Q: What surface of the target does the binder cover?

A: The target is a STAS/SEC14 domain-containing protein from Marinifilaceae. The binder covers a largely hydrophobic helix, an adjacent strand and nearby polar patches. Every structure here, and every gain, loss or lack of effect, is a computed estimate rather than a measurement.

Q: These are the starting sequences.

Target: MKIVIDNDDFCIRVYSNVAYLKVMGMQDEEAAYFFSSAIDQMLEEYSYKDLASVCDLRDLIISSPEIARIINDAIRKLTYQLKFEYNAVIVSPKFGQIVRAYVFSFYLRDTNLNTHVFSREDKAIKWIESKGFCAEGIKMFLMKYQE

Binder: MSKKLLLLIILAALQSAAKKLSSSPSSDSEDSDYELFKYAQKLAEIAEKLDEFFDEDFDVDIDFNFDFDD

A model of the two together, with the target as the first chain:
């Protein structure tokens, strides 16, 4: 497991070829550029051909189109350099959260990244596993921090 | 009206707006992204107010598709 970011705005943990991304709070431009830089650094050390992700939006409060673009451009770079086709998004079962997940997916509409949105962690994990990825590290991490 | 039916209506509205914005070859993707964000923010504000009148949870399991028919 490698911690790529662990701050007030983002948590990124990479377990072999599966990444967990948590997006939190009210982000600003400085935080978004830091995210972009961290993704570049992760790519320099990344040894796998493929990637799948679990993206947790449940603690996101506000984003802007400028900030969303910076974040999504970094994610788009991953889709160019890796076989990155599967993104499981976790939302609270609230209309606003689902609308925000739609917008994030729309920003990436021209990539091969397939996004599926869940309100339950276990379903998101099972979906990633159904695509042939081992999500045990993310599963253990999420269980540990719910206690 | 069920919370799931309202969600489907909201998603249909988003899908319709996204289709319109994606069909203009003169617009760059930055403009389409910005316009969808603005629309979605207003829709989310309305939807969050409506959410206060529903006491039920629902199971979200959605595959977004942006393949707007050629």
């Amino acid at each position: 497991m490698k911690i790529v970011i662990d701050n007030d705005d983002f948590c990124i943990r990479v377990y072999s070829n599966v990444a967990y991304l948590k997006v939190m709070g009210m982000q600003d431009e400085e935080a978004a550029y830091f995210f972009s830089s961290a993704i570049d650094q992760m790519l320099e050390e990344y040894s796998y051909k493929d990637l799948a992700s679990v993206c947790d939006l449940r603690d996101l409060i506000i984003s802007s189109p400028e900030i969303a673009r910076i974040i999504n451009d970094a994610i788009r770079k991953l889709t160019y350099q890796l076989k990155f086709e599967y993104n499981a998004v976790i939302v609270s079962p609230k209309f606003g959260q689902i609308v925000r997940a739609y917008v994030f997916s729309f920003y990436l509409r021209d990539t091969n990244l397939n996004t599926h949105v869940f309100s339950r962690e276990d379903k998101a994990i099972k979906w990633i596993e159904s695509k042939g990825f081992c999500a045990e590290g993310i599963k253990m991490f999420l269980m540990k921090y719910q206690e | 009206m069920s919370k799931k039916l309202l969600l489907l209506i909201i998603l249909a509205a988003l899908q319709s707006a996204a289709k319109k914005l994606s069909s203009s070859p003169s617009s760059d993707s930055e403009d389409s992204d910005y316009e969808l964000f603005k629309y979605a923010q207003k829709l989310a504000e309305i939807a969050e107010k409506l959410d206060e009148f529903f006491d039920e949870d629902f199971d979200v399991d959605i595959d977004f598709n942006f393949d707007f028919d050629d």

Changes are to the binder, and the residues touched are the target's. What about p.Lys3Tyr + p.Leu6Val + p.Leu36Phe?

A: Lys3 and Leu6 rest on Phe95, and Leu36 on Tyr102 and Phe106. The candidate is predicted to strengthen binding and becomes the current lead. Tyr3 and Val6 stay on Phe95, while Phe36 adds Val103. Its ring may fill that hydrophobic patch better, though the changes share the credit.

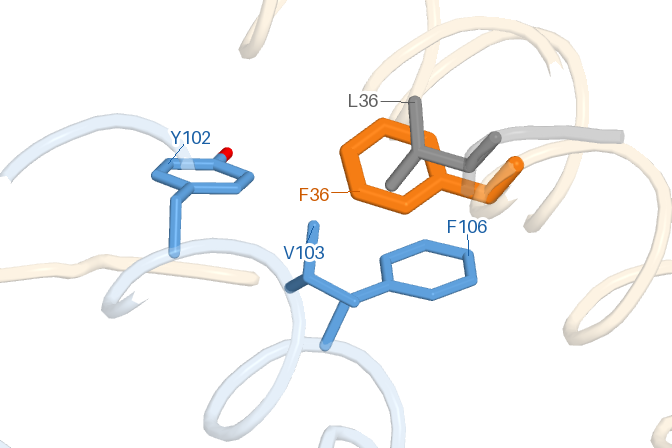
The p.Leu36Phe change beside Tyr102, Val103 and Phe106, with the old side chain gray, the new orange and target residues blue. The close-ups each come from a single predicted structure, whose polar contacts are dashed; a bond that most other predictions lack is treated as absent in the text.

Q: And p.Leu43Met + p.Ala47Gly + p.Phe66Trp?

A: Leu43 touches Val99, Ala47 touches Phe95, and Phe66 lies against Tyr102, Ser105, Phe106 and Arg109. Together these are predicted to weaken binding. Trp66 adds a hydrogen bond to Ser105, but Met43 and Gly47 only graze the target. Glycine may also loosen the binder's second helix.

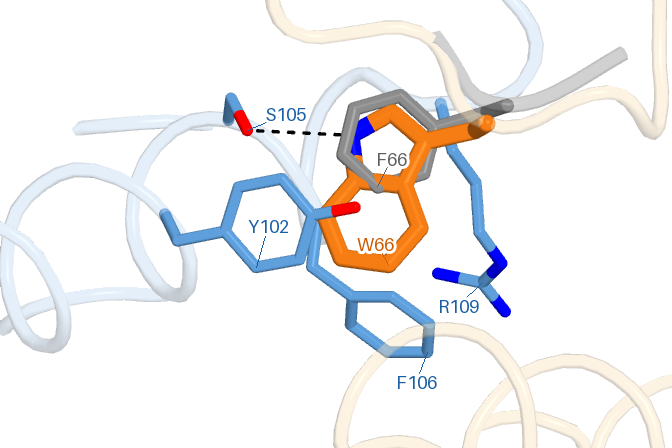
The p.Phe66Trp change with target Tyr102, Ser105, Phe106 and Arg109.

Q: What does p.Tyr3Arg + p.Val60Ile do?

A: Tyr3 sits on Phe95; Val60 contacts Ile98 and the strand, bonding to Ser119. Predicted binding holds steady, so the lead stays. Arg3 keeps Phe95 and bonds to the Pro93 backbone, and Ile60 retains the Ser119 bonds, suggesting that both preserve what matters.

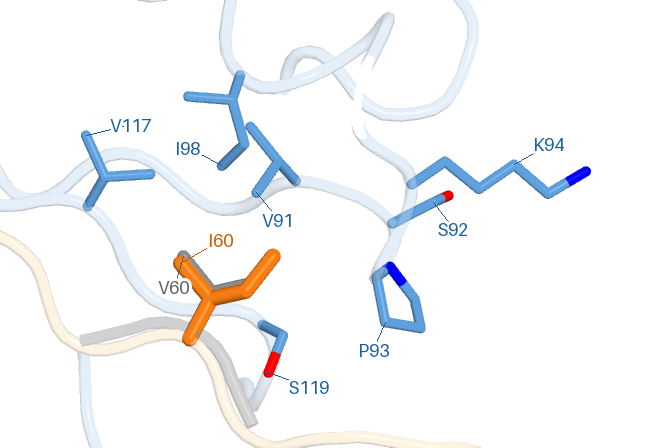
The p.Val60Ile change near target Val91, Pro93, Ile98, Val117 and Ser119.

Q: How about p.Ile10Thr + p.Leu21Met + p.Phe36Val?

A: Ile10 meets Phe95, Leu21 brushes Phe106, and Phe36 spans Tyr102, Val103 and Phe106. This set is predicted to weaken binding sharply. Thr10 leaves Phe95, Met21 has no lasting contact, and Val36 keeps only Phe106. Smaller side chains probably leave the hydrophobic helix poorly covered.

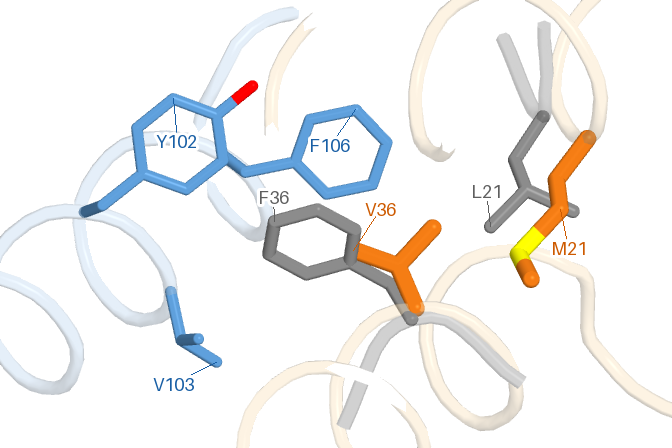
The p.Phe36Val and p.Leu21Met changes with target Tyr102, Val103 and Phe106.

Q: What happens with p.Tyr34Arg + p.Asp69Arg?

A: Tyr34 leans on Pro65, while Asp69 has no stable partner. The pair is predicted to strengthen binding and joins the lead. Arg34 keeps Pro65 and forms a salt bridge with Glu66, a plausible source of the gain. The binder's Arg69 remains unengaged, although its charge could contribute.

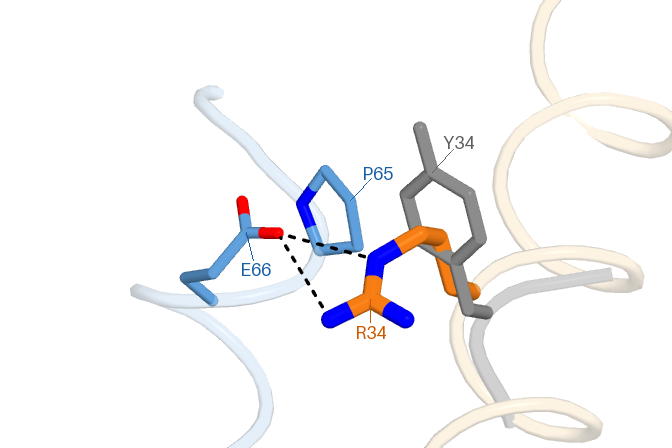
The p.Tyr34Arg change beside target Pro65 and Glu66.

Q: And p.Leu7Lys + p.Leu11Phe + p.Asp51Pro?

A: Leu7 contacts Phe95 and Ile98, and Leu11 skims Ile98 and Tyr102. Asp51 rests on Lys94 and Phe95 and bonds to the backbone of Phe95 and Gly96. The combination is predicted to weaken binding greatly. Phe11 reaches Phe95 and Ile98, but Lys7 hardly touches and Pro51 disengages. Lysine likely suits this oily patch poorly, and proline cannot replace aspartate's hydrogen bonds.

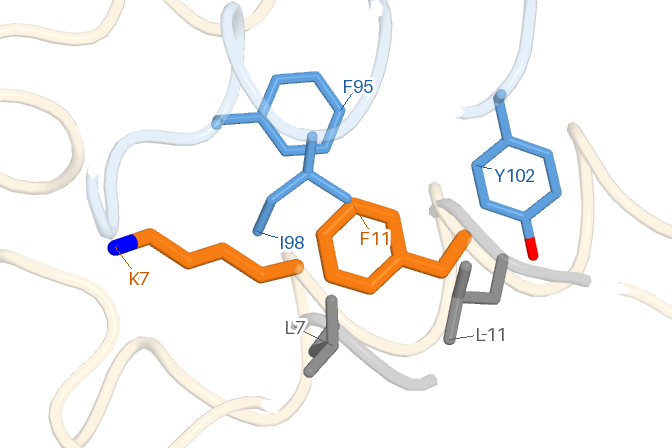
The p.Leu11Phe and p.Leu7Lys changes near target Phe95, Ile98 and Tyr102.

Q: How does p.Phe36Met + p.Phe64Val fare?

A: Phe36 covers Tyr102, Val103 and Phe106. Phe64 nestles among Ala101, Tyr102, Ser105, Thr115 and Val117, with a backbone bond to Thr115. Replacing both is predicted to weaken binding. Met36 loses Val103, and Val64 has only a backbone bond, now to Val117. Valine seems too small to bridge the target's helix and strand.

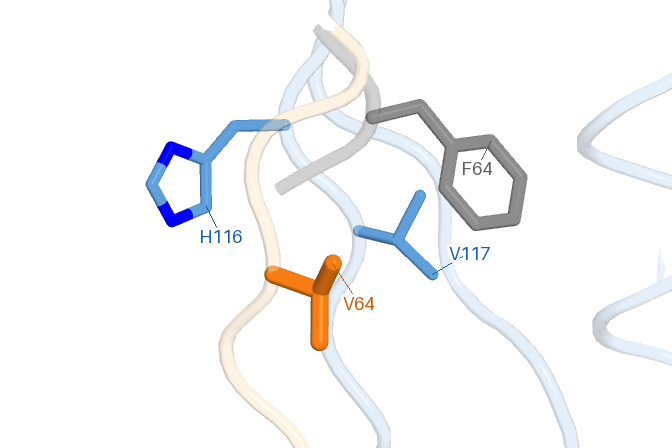
The p.Phe64Val change near target His116 and Val117, with the old binder laid onto the new pose.

Q: What of p.Leu14Val + p.Asp51Glu?

A: Leu14 lies on Val99 and Tyr102; Asp51 bonds to the backbone of Phe95 and Gly96. These changes are predicted to weaken binding substantially. Val14 keeps both partners, while Glu51 loses the Gly96 bond, and the binder's Val60 slips off Ile98 and Val117. Side-chain length may matter at either changed site.

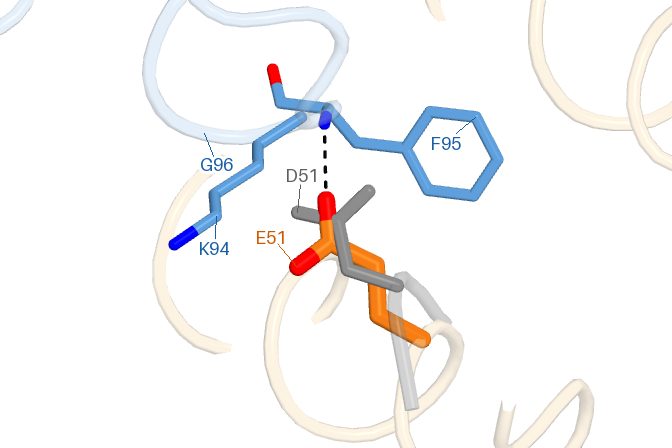
The p.Asp51Glu change with target Lys94, Phe95 and Gly96.

Q: And p.Phe58Glu + p.Asp63Glu?

A: Phe58 touches Pro93, Lys94 and Phe95, while Asp63 grazes Thr115 and His116. Binding is predicted to stay about level, and the lead stands. Glu58 lets go of the target and Glu63 meets Phe118. The lost ring may be dispensable, or new contacts may offset it.

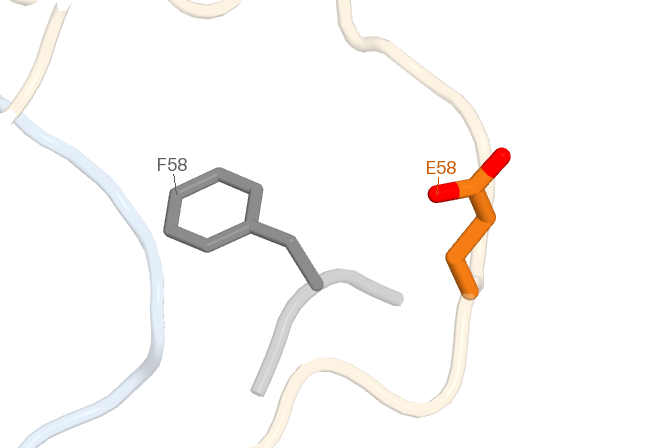
The p.Phe58Glu change, with the old binder laid onto the new pose and no target residue close enough to draw.

Q: What follows from p.Leu14Phe + p.Ala18Gly + p.Arg34Gln?

A: Leu14 contacts Val99 and Tyr102, Ala18 contacts Phe106, and Arg34 pairs with Glu66 beside Pro65. The candidate is predicted to weaken binding markedly. Phe14 keeps its partners, Gly18 scarcely reaches Phe106, and Gln34 loses both Pro65 and the salt bridge. Lost charge pairing and a floppier helix could both contribute.

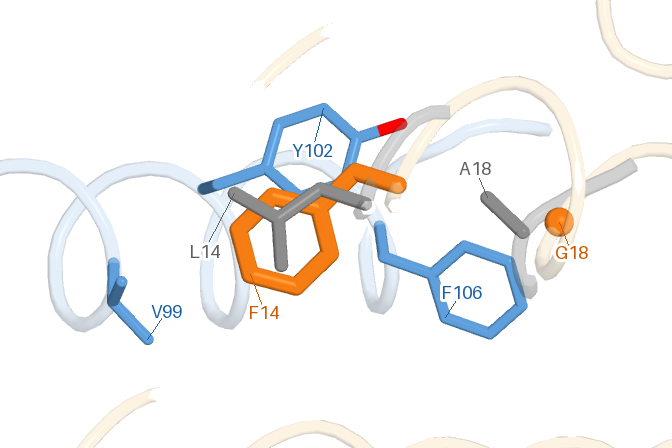
The p.Leu14Phe and p.Ala18Gly changes with target Val99, Tyr102 and Phe106.

Q: How about p.Asp33Tyr + p.Phe37Met?

A: Asp33 touches Tyr107 and forms a salt bridge with Arg109. Phe37 sits among Ile62, Ser64, Pro65, Ala68, Val103 and Tyr107. Swapping them is predicted to weaken binding severely. Tyr33 touches Arg69 and Tyr107 without the bridge, Met37 keeps only Pro65 and Val103, and the binder's Arg34 loses Glu66. This region probably needs both its charge pairs and a broad ring.

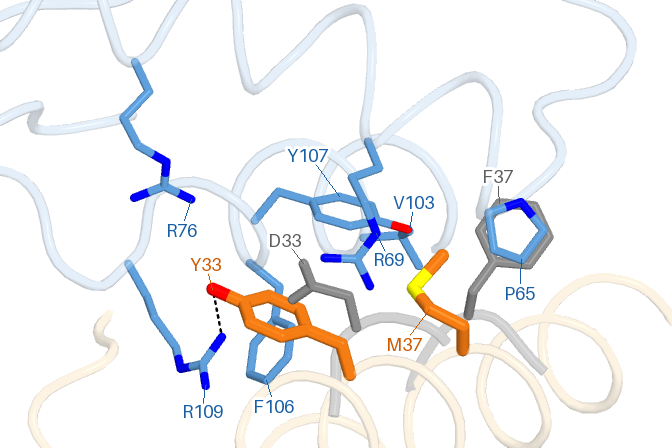
The p.Phe37Met and p.Asp33Tyr changes near target Pro65, Arg69, Val103, Tyr107 and Arg109.

Q: And p.Leu14Ile + p.Leu21Ile?

A: Leu14 rests on Val99 and Tyr102, and Leu21 brushes Phe106. Predicted binding is essentially unchanged, so neither is kept. Both isoleucines reproduce those contacts, presumably because they match leucine's size and hydrophobicity.

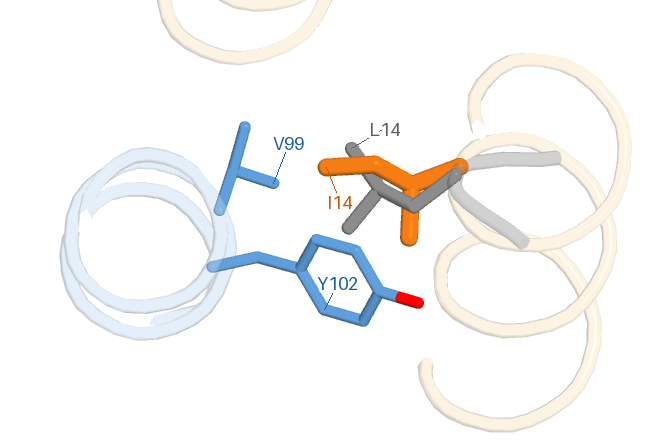
The p.Leu14Ile change beside target Val99 and Tyr102.

Q: What does p.Ala44Leu + p.Asp61Gln do?

A: Ala44 touches Val99; Asp61 bonds to His116 and rests on Phe118. This pair is predicted to strengthen binding, giving a new lead. Leu44 extends across Gly96, Val99 and Arg100, while Gln61 preserves aspartate's contacts. Leucine may fill spare room, but neither change appears alone.

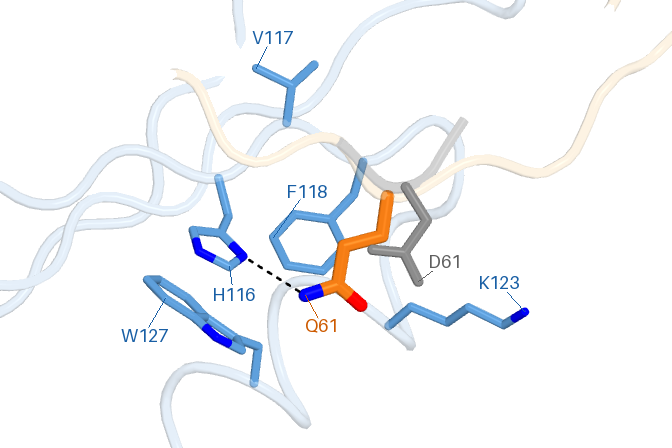
The p.Asp61Gln change near target His116, Phe118, Lys123 and Trp127.

Q: And p.Ser29Glu + p.Ser32Ile + p.Phe66His?

A: Both serines skim Arg109, and Ser32 also Phe106. Phe66 contacts Tyr102, Ser105, Phe106 and Arg109. The predicted effect is neutral, leaving the lead in place. Glu29 forms a salt bridge with Arg109 and Ile32 settles on Phe106, perhaps compensating for His66, which disengages.

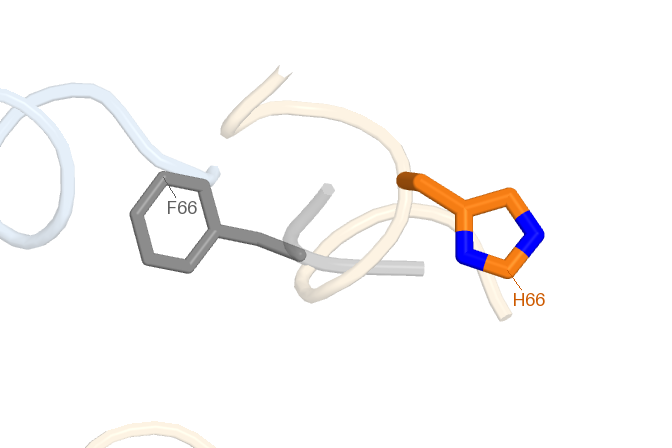
The p.Phe66His change, with the old binder laid onto the new pose and no target residue near enough to show.

Q: What about p.Asp63Thr + p.Phe68Leu?

A: Asp63 lies against His116, and Phe68 grazes Tyr102. The two are predicted to weaken binding. Thr63 gains a hydrogen bond to His116, but the binder's Gln61 loses its own, and Leu68 just brushes Arg109. The contacts offer no clear explanation.

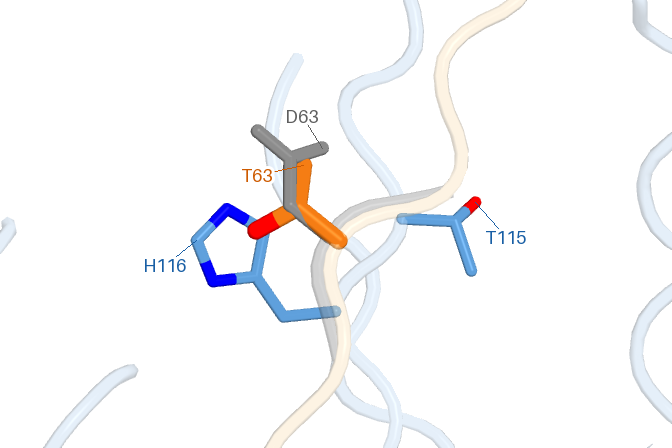
The p.Asp63Thr change with target Thr115 and His116.

Q: How does p.Ala18Arg + p.Glu56Leu turn out?

A: Ala18 meets Tyr102 and Phe106, while Glu56 skims Pro93. The candidate is predicted to weaken binding considerably. Leu56 gains Phe95, but Arg18 keeps only Phe106, and the binder's Glu30 loses its salt bridge to the target's Arg69. A long, charged side chain may fit badly against these rings.

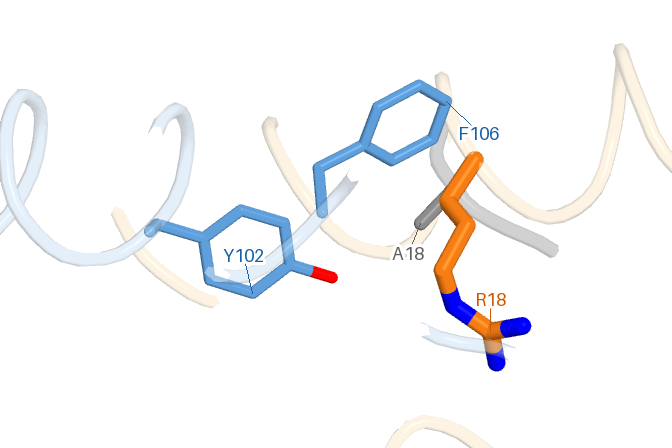
The p.Ala18Arg change beside target Tyr102 and Phe106.

Q: And p.Leu14Asp + p.Glu48Lys + p.Phe68Met?

A: Leu14 covers Val99 and Tyr102, Glu48 pairs with Arg100, and Phe68 grazes Tyr102. This set is predicted to weaken binding drastically. No reliable arrangement of the complex emerges, so new contacts are unknown. Burying aspartate and placing lysine opposite arginine are plausible penalties.

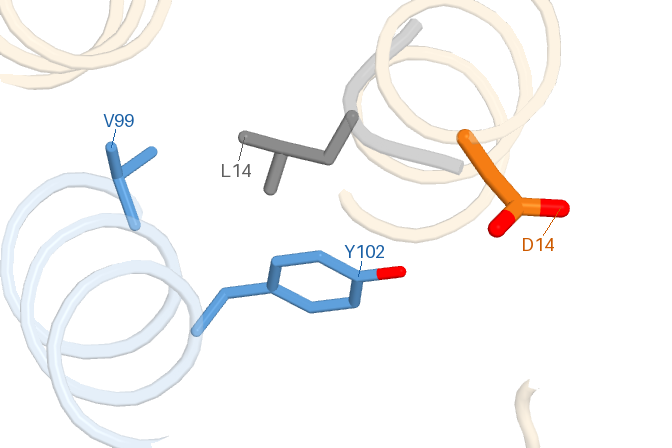
The p.Leu14Asp change near target Val99 and Tyr102, with the variant laid onto the earlier design's pose.

Q: Which design is best overall?

A: The lead carrying p.Lys3Tyr + p.Leu6Val + p.Tyr34Arg + p.Leu36Phe + p.Ala44Leu + p.Asp61Gln + p.Asp69Arg. It is predicted to bind far more strongly than the start, with a confidently modelled interface.

Final binder: MSYKLVLLIILAALQSAAKKLSSSPSSDSEDSDREFFKYAQKLLEIAEKLDEFFDEDFDVQIDFNFDFRD

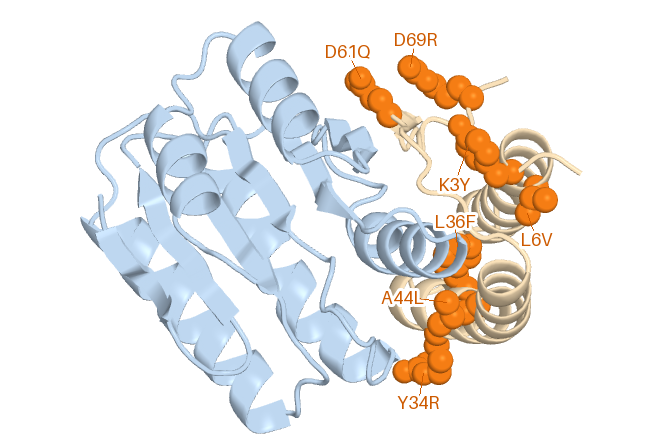
The final complex, with the target pale blue, the binder pale orange and side chains that differ from the start as orange spheres.

Q: What does this target want from a binder?

A: The predictions favor hydrophobic cover along the target's helix from Phe95 to Phe106: aliphatic residues at binder positions 7, 10 and 44, leucine or isoleucine at 14, alanine at 18, and phenylalanine at 36, 37 and 64. Around it, they favor binder Asp33, Arg34 and Glu48 opposite target Arg109, Glu66 and Arg100, binder Asp51 bonding to the start of that helix, and backbone pairing with the target's strand.

Because changes come in groups, individual roles remain inferences. Still, the predictions argue against shrinking the central rings, putting charges on the hydrophobic face, breaking those salt bridges, and adding glycine or proline to the binder's helices.